# Substitutions in a minibinder against primosomal replication protein N

The target was primosomal replication protein N from a Gammaproteobacteria bacterium.

Target sequence: MAPGPRGVDQRAEDPQCNELVLTGQLLKPAEIRTTPAGIPIARFVLVHRSRRREAGQMREVECRMSVIASGEALTAGIAGWSPGTRLQVKGFLSRAGYRAPDMRVELHALNIQQR

Starting binder sequence: GGPAPGYPELKDFNFIPYRGLLIVIVYYEDPNADDDDEYNWDYYLFEFDGTPEAAEILRRELYRIFGDPDAADEVVEIAIEVIEEVREEARRAQ

Here is the predicted structure of the unmutated complex.
Amino acid sequence: MAPGPRGVDQRAEDPQCNELVLTGQLLKPAEIRTTPAGIPIARFVLVHRSRRREAGQMREVECRMSVIASGEALTAGIAGWSPGTRLQVKGFLSRAGYRAPDMRVELHALNIQQR
Amino acid sequence: GGPAPGYPELKDFNFIPYRGLLIVIVYYEDPNADDDDEYNWDYYLFEFDGTPEAAEILRRELYRIFGDPDAADEVVEIAIEVIEEVREEARRAQ
């Protein structure tokens, strides 16, 4: 067992918050692949556009976010989405890969809703 | 660096924990891909269960595809570290 403060912190507290909710439109048809064991993996890009108040001024905001979704539940129906489909993705940000610049991130989906 | 002659270049890799396994994603630059943006790389998928047998299979497959034993070794060594971290974190959360 791991006695002491670290063990208590580990069991008692949620250490960090990393939650992102993003709505956008599908840029291109999602790519769906399976692992050798048949686990489906979908990758797609959301294009987000909105108007936001920042420092007292309204401005247009636009970004593209790479999304990755793993497993049957999250990937069900993705093949039927056409470019322009409106999606809301909830998940967390993670570094895009071990050789990517630290600031290049992707959105790992935990929930995907059309519109 | 450039790719080994006759082989695609391994550009990046990542791991996704899934039901006690790691999904291994290995990105490469498809010589036929349009140069749209940096998300236009293609990729291979594997799973890794942390066993020495799985490590050998993964190393062999990556070497077969990319012709780069150092890259294959790097992916496998980090996969081993990652799955151990994932499993340790899962034990702490219980």
């Amino acid at each position: 067992m791991a006695p002491g403060p670290r063990g208590v912190d580990q069991r008692a507290e949620d250490p960090q918050c990393n939650e992102l909710v993003l709505t956008g439109q599908l840029l291109k048809p999602a790519e769906i692949r399976t692992t050798p064991a048949g686990i489906p993996i979908a990758r797609f890009v959301l294009v987000h556009r909105s108007r936001r108040r920042e420092a007292g001024q309204m401005r247009e905001v636009e970004c593209r976010m790479s999304v990755i979704a793993s497993g049957e539940a999250l990937t069900a129906g993705i093949a039927g989405w056409s470019p322009g489909t409106r999606l809301q993705v909830k998940g967390f940000l993670s570094r895009a890969g071990y050789r990517a610049p630290d600031m290049r991130v992707e959105l790992h989906a935990l929930n995907i809703q059309q519109r | 660096g450039g790719p080994a002659p006759g082989y695609p270049e391994l550009k990046d890799f990542n791991f996704i924990p899934y039901r006690g396994l790691l999904i291994v994603i290995v990105y490469y630059e498809d010589p036929n891909a349009d140069d749209d943006d940096e998300y236009n790389w293609d990729y291979y998928l594997f799973e890794f269960d942390g066993t020495p047998e799985a490590a050998e299979i993964l190393r062999r497959e990556l070497y077969r595809i990319f012709g780069d034993p150092d890259a294959a070794d790097e992916v496998v060594e980090i996969a081993i570290e990652v799955i151990e971290e994932v499993r340790e974190e899962a034990r702490r959360a219980q």

All structures and changes in binding described here were computed, not measured.

## Step 1: E38F and R91H

Per the model, E38F with R91H probably left recognition of the target intact. Binder position 38, in a loop, and position 91, in helix 2, made no lasting contact with the target before or after. The starting design remained the incumbent.

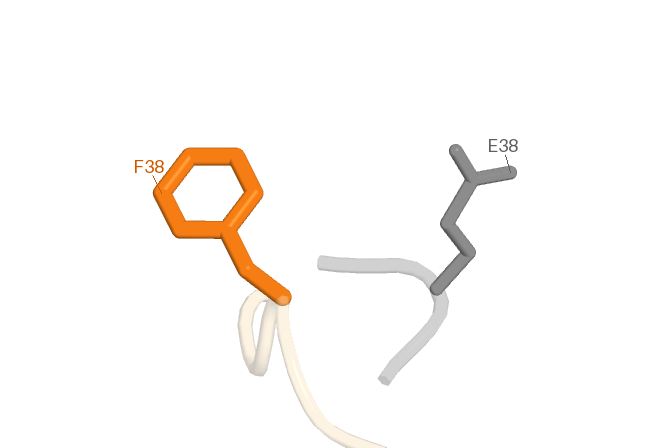
E38F, with the old binder laid onto the new pose, the old side chain gray and the new one orange; target residues, blue in the close-ups, are too distant to appear here. These views use one predicted model apiece and draw its polar contacts as dashes; the text follows the consensus of the predictions, so the two can differ.

## Step 2: F15Y and D36Q

F15Y with D36Q probably did not alter predicted affinity. On binder strand 1, Y15 rested against target Y98 as F15 had, and its added hydroxyl found no hydrogen-bond partner on the target. Loop position 36 stayed out of the interface. Neither substitution was kept.

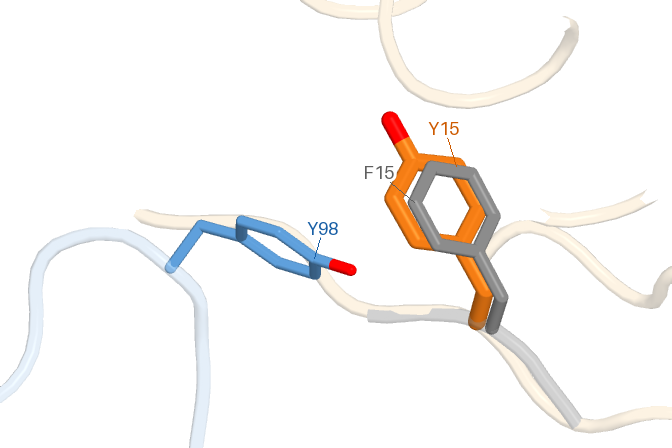
F15Y beside target Y98.

## Step 3: N14Y and D36Y

When N14Y and D36Y were made, predicted binding went down. On binder strand 1, N14 had hydrogen-bonded to the backbone of target R95 and A96. Tyrosine gave up those bonds for one to target S94 and broader packing that included Y98 and H108. Binder Y18 also left target S70, while position 36 remained uninvolved. The extra packing may have been a poor exchange for a small amide that could satisfy backbone groups. The pair was dropped.

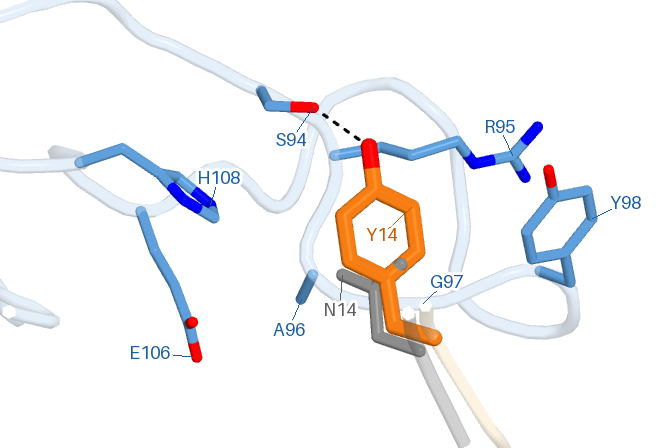
N14Y with target S94 through Y98, E106 and H108.

## Step 4: Y43F and E47D

The predicted consequence of Y43F with E47D was strengthened binding. Both lay on binder strand 3. F43 still packed against target R33 and R43 and added E31, although the backbone hydrogen bond to R33 disappeared. The shorter D47 retained hydrogen bonds to target T35 and the A37 backbone but let go of P36, and binder I16 lost its packing on target H108.

These contacts did not clearly explain the gain, and neither substitution could be credited alone. This design became the incumbent.

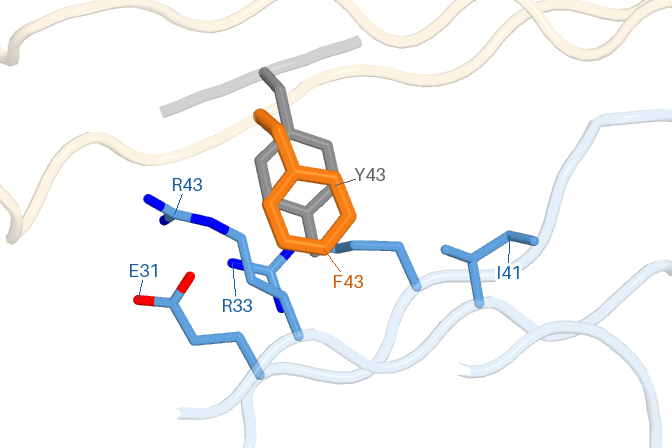
Y43F among target E31, R33, I41 and R43.

## Step 5: E38P and Y39D

According to the model, E38P with Y39D probably enhanced recognition. Neither binder loop position had previously held the target. Now P38 packed against target R104 and made a backbone hydrogen bond to R43. Binder D39 formed a salt bridge with target R64, packed on V45 and hydrogen-bonded through backbone to K28.

Proline restricts backbone motion and may have settled the loop, while aspartate plausibly suited its basic surroundings. Both were carried into the new incumbent.

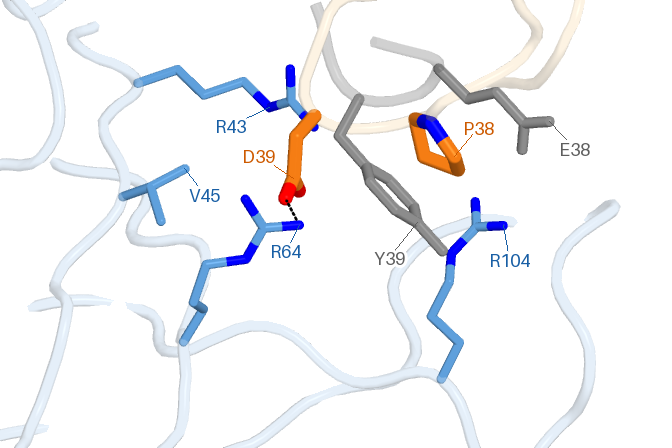
Y39D and E38P with target R43, V45, R64 and R104.

## Step 6: Y27W and D47R

Per the model, Y27W with D47R probably lowered affinity. On binder strand 2, W27 added target I68 to the existing contact with R43. Binder R47, however, only grazed target A37, losing the aspartate's hydrogen bonds to T35 and the A37 backbone. Binder Y18 and P38 also lost packing. A long cation was probably a poor replacement for a short hydrogen-bond acceptor, though the tryptophan may have shared the blame. The incumbent stood.

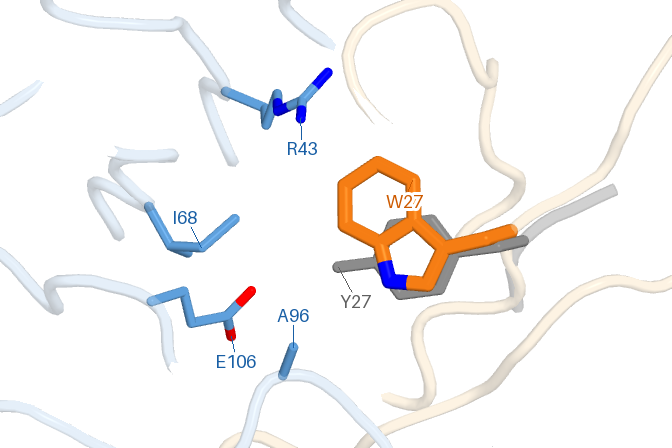
Y27W with target R43, I68, A96 and E106.

## Step 7: L10Y and I23W

With L10Y and I23W in the binder, predicted binding fell. On strand 1, Y10 packed against target R99 but lost the backbone hydrogen bond to it, and neighbouring binder K11 formed one instead. On strand 2, W23 kept the contacts with target T35, I39 and I41 and reached S70. Meanwhile binder Y18 lost target S70 and G71, suggesting that the bulky indole had crowded it. Both substitutions were discarded.

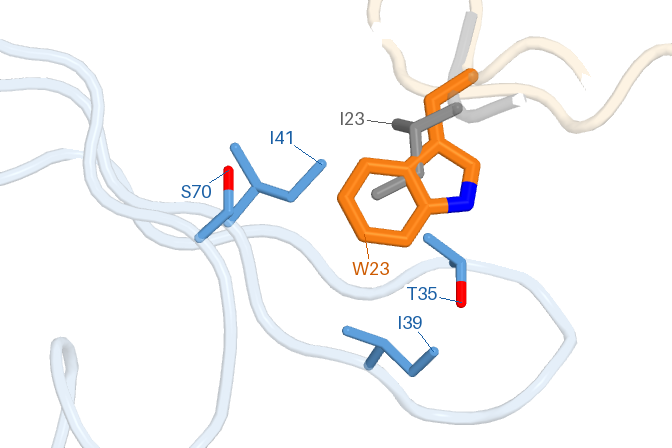
I23W against target T35, I39, I41 and S70.

## Step 8: D12S and D47N

The computed consequence of D12S with D47N was weakened binding. On binder strand 1, D12 had hydrogen-bonded to the backbone of target Y98, R99 and A100 and formed a salt bridge with R104. Serine kept some backbone bonds and added A96, but lost the Y98 bond and the salt bridge. Binder L10 and N14 lost their hydrogen bonds to the target too.

Since binder N47 reproduced the contacts of D47, position 12 was the likelier cause, although each substitution removed a negative charge. The incumbent was retained.

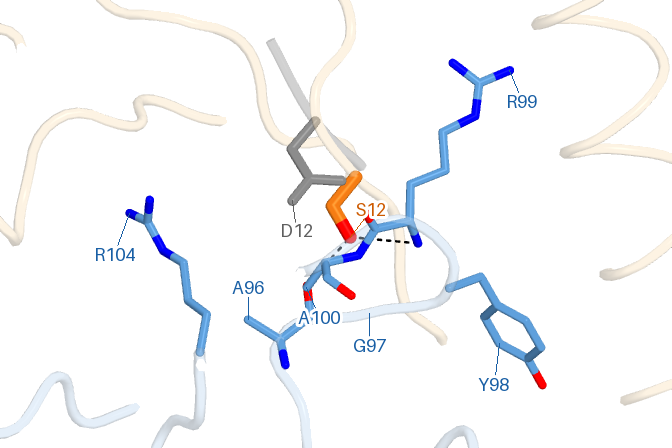
D12S beside target A96 through A100 and R104.

## Step 9: L10V and I78F

Per the model, L10V with I78F probably impaired recognition severely. Binder V10 kept the backbone hydrogen bond to target R99, and F78, in helix 2, packed on target Y98 as isoleucine had. Farther away, binder I23 lost target T35 and I39, P38 lost its bond to target R43, and binder W41 engaged target E31 and R33.

The larger ring might have shifted the binder, but the local contacts did not explain so large a loss. Neither substitution was adopted.

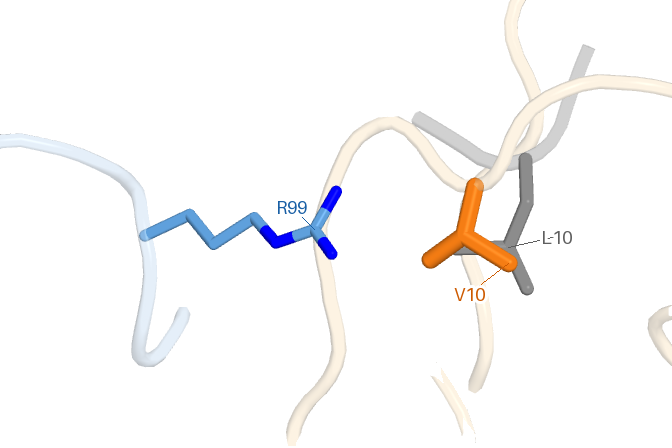
L10V beside target R99.

## Step 10: N40D and L45I

N40D with L45I probably left modelled affinity unchanged. At binder loop position 40, a hydrogen bond to target K28 became a salt bridge. On strand 3, I45 covered target R33, T34, T35 and I41 just as leucine had, while binder I23 lost target T35. The new charge pair brought no evident net benefit, perhaps because it replaced an existing polar interaction. The incumbent stayed.

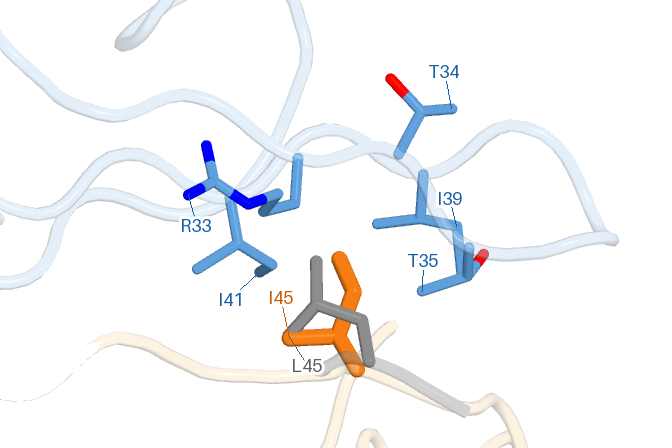
L45I with target R33, T34, T35, I39 and I41.

## Step 11: L10F, I23F, P38K and F43L

When L10F, I23F, P38K and F43L were combined, predicted binding dropped. Binder F10, like Y10 earlier, traded its backbone hydrogen bond to target R99 for packing, while F23 retained the isoleucine's partners. Binder L43 gained a backbone bond to target R33 but stopped packing on it and on E31.

Binder K38 lost the proline's contacts and placed a positive charge near target R104, whose salt bridge with binder D12 disappeared. Repulsion was a plausible contributor, but it was not isolated. The set was rejected.

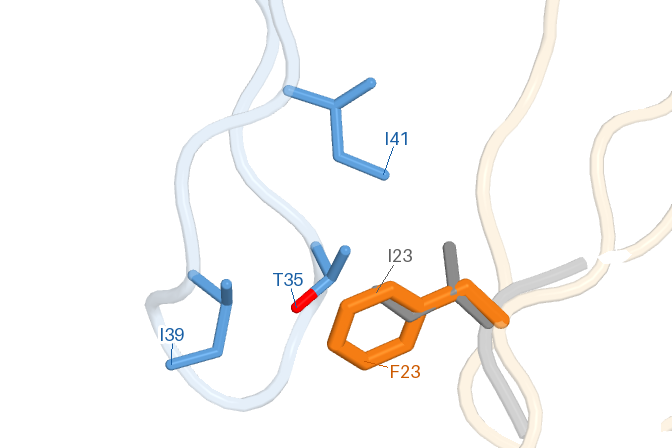
I23F against target T35, I39 and I41.

## Step 12: D39W, W41Y, F46M and A71E

The expected consequence of D39W, W41Y, F46M and A71E was weaker binding. In the binder loop, W39 packed on target R43 and V45 but gave up the links to K28 and R64. Binder Y41 lost the backbone bond to target R43, and binder P38 and N40 lost their contacts as well.

On strand 3, position 46 still only brushed target P36, and in helix 2, E71 gained a salt bridge with target R99. Disruption of the loop apparently outweighed that gain, and the incumbent held.

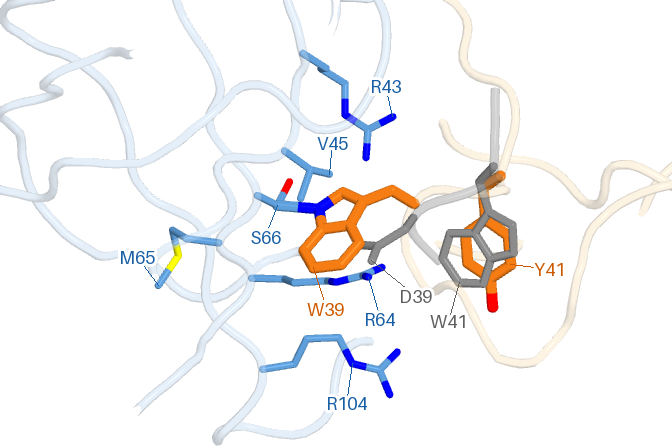
D39W and W41Y with target R43, V45, R64 through S66 and R104.

## Step 13: Y18F and D39L

In the model, Y18F with D39L probably preserved recognition. On binder strand 1, F18 kept the packing on target I39, S70 and G71, suggesting that the ring mattered more than the hydroxyl. Binder L39 made only glancing contacts and no salt bridge to target R64. That bridge therefore seemed dispensable, which cautioned against crediting it for step 5 or blaming its loss alone for step 12. Neither substitution was kept.

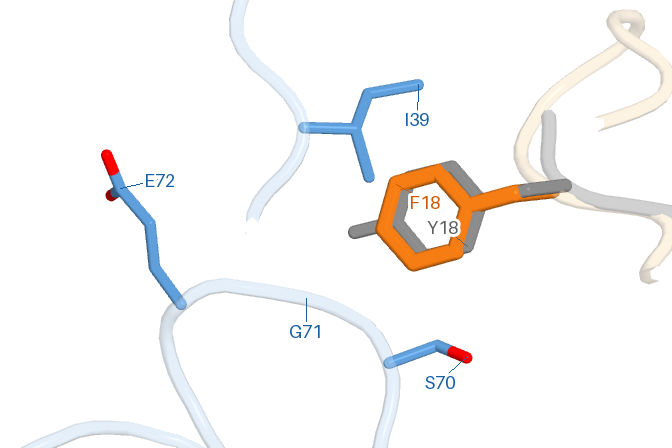
Y18F with target I39, S70, G71 and E72.

## Step 14: I16R, I23V, A71H and E74M

Per the model, I16R, I23V, A71H and E74M together probably reduced affinity. On binder strand 1, R16 turned marginal contacts into packing on target I68 and H108 and hydrogen bonds to S70 and H108. Binder V23 kept the isoleucine's partners. In helix 2, H71 hydrogen-bonded to target R99, but M74 abandoned the salt bridge to it.

Losing that charge pair, or confining an arginine at the interface, may have cost more than the new bonds returned. The incumbent was unchanged.

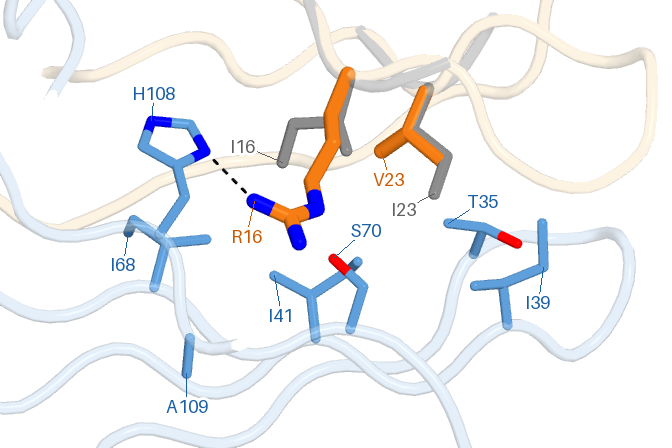
I23V and I16R with target T35, I39, I41, I68, S70, H108 and A109.

## Step 15: L21K, E29Q, D42P and L45A

When L21K, E29Q, D42P and L45A were made, predicted binding went up. On binder strand 2, position 21 remained peripheral and position 29 stayed clear of the target. In the loop, P42 gave up a salt bridge with target R33 but also removed a negative charge near target E31. Binder A45 only skimmed the surface that leucine had covered.

Binder F43 now packed on target I41 and regained the backbone bond to R33, and binder D39 hydrogen-bonded to target S66, although binder Y18 and I23 each lost some packing. A smaller side chain and a stiffer loop may have let strand 3 seat better. All four substitutions entered the incumbent, with none individually credited.

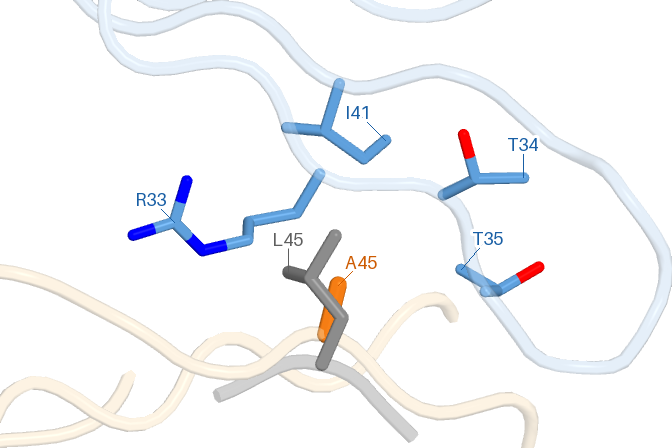
L45A with target R33, T34, T35 and I41.

## Step 16: P38E, F43V, R60K and I78V

The modelled consequence of P38E, F43V, R60K and I78V was weakened binding. Binder E38 formed a salt bridge with target R104 but lost the backbone bond to R43, and binder D39 left target V45 and S66. Binder V43 added a backbone bond to target E31 but no longer packed on E31, R33 or I41. Binder V78 still met target Y98, and position 60, in helix 1, stayed outside the interface.

As in step 11, removing the proline and the aromatic ring together appeared costly, this time despite a complementary charge. The set was dropped.

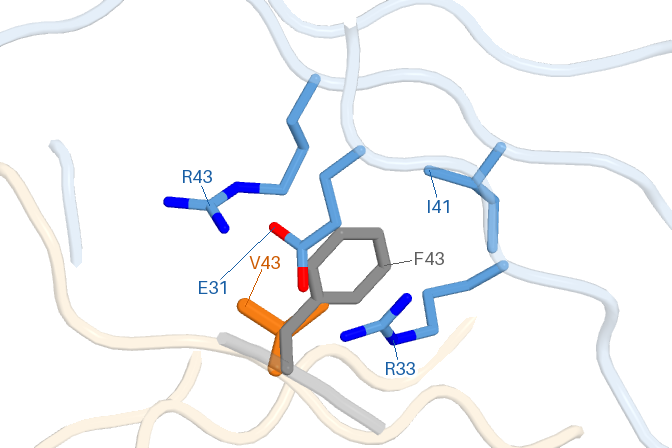
F43V among target E31, R33, I41 and R43.

## Step 17: I57A and E89A

Per the model, I57A with E89A probably left recognition intact. These positions, in binder helices 1 and 2, had no sustained target contact in either form. Binder D37 and D39 gained salt bridges with target R64 without evident benefit, again suggesting that pairing with this arginine counted for little. The incumbent was retained.

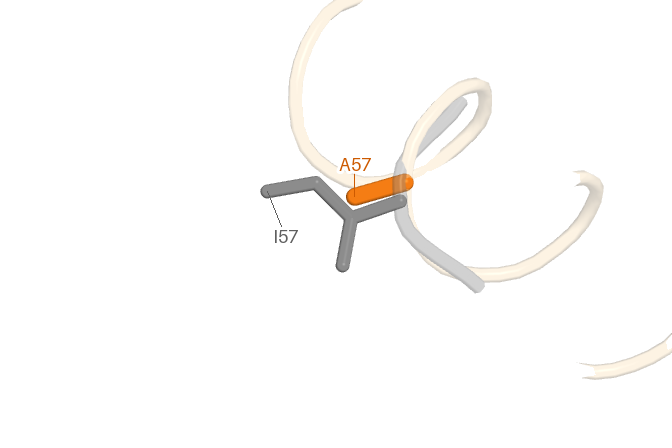
I57A, with no target residue near enough to be drawn.

## The resulting design

The best design was the incumbent from step 15, carrying L21K, E29Q, E38P, Y39D, D42P, Y43F, L45A and E47D. Its predicted binding was far better than that of the starting design, and its interface was modelled with confidence.

Final binder sequence: GGPAPGYPELKDFNFIPYRGKLIVIVYYQDPNADDDDPDNWPFYAFDFDGTPEAAEILRRELYRIFGDPDAADEVVEIAIEVIEEVREEARRAQ

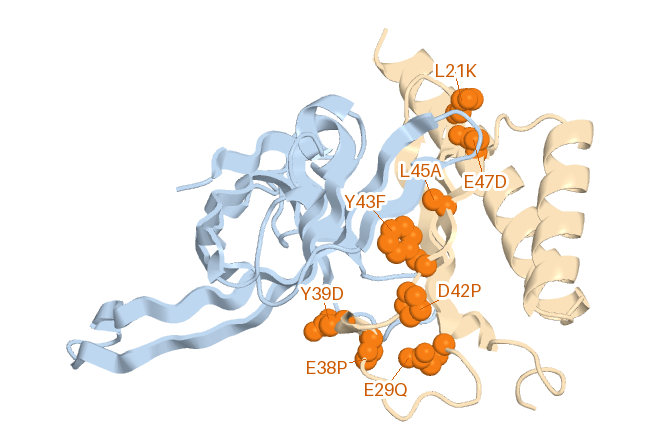
The whole final complex, with the target pale blue, the binder pale orange and the side chains that differ from the start as orange spheres.

## What the target wants from a binder

At the target segment from R95 to A100, the predictions favored short polar side chains able to bond to backbone: binder D12, which also paired with target R104, and N14. Binder F13, F15 and I78 packed around target Y98, while L10 and E74 held target R99. Near target I39 and I41, the predictions favored an aromatic ring at binder position 18 and isoleucine at 23.

Along target E31 to A37, they favored phenylalanine at binder position 43 and a short hydrogen-bonding aspartate at 47, with alanine at 45 and proline at 42 as part of one combined change. Binder Y27 and the backbone at P38 and W41 engaged target R43. The loop fared best with proline at 38, whereas position 39 appeared to accept either aspartate or leucine.

The predictions argued against added bulk at binder positions 10, 14, 23 and 78, positive charge at 38 or 47, and removal of the acids at 12 or 74, although each was tried only alongside other substitutions. They gave little reward for extra salt bridges or packing, especially when existing backbone hydrogen bonds were lost in exchange.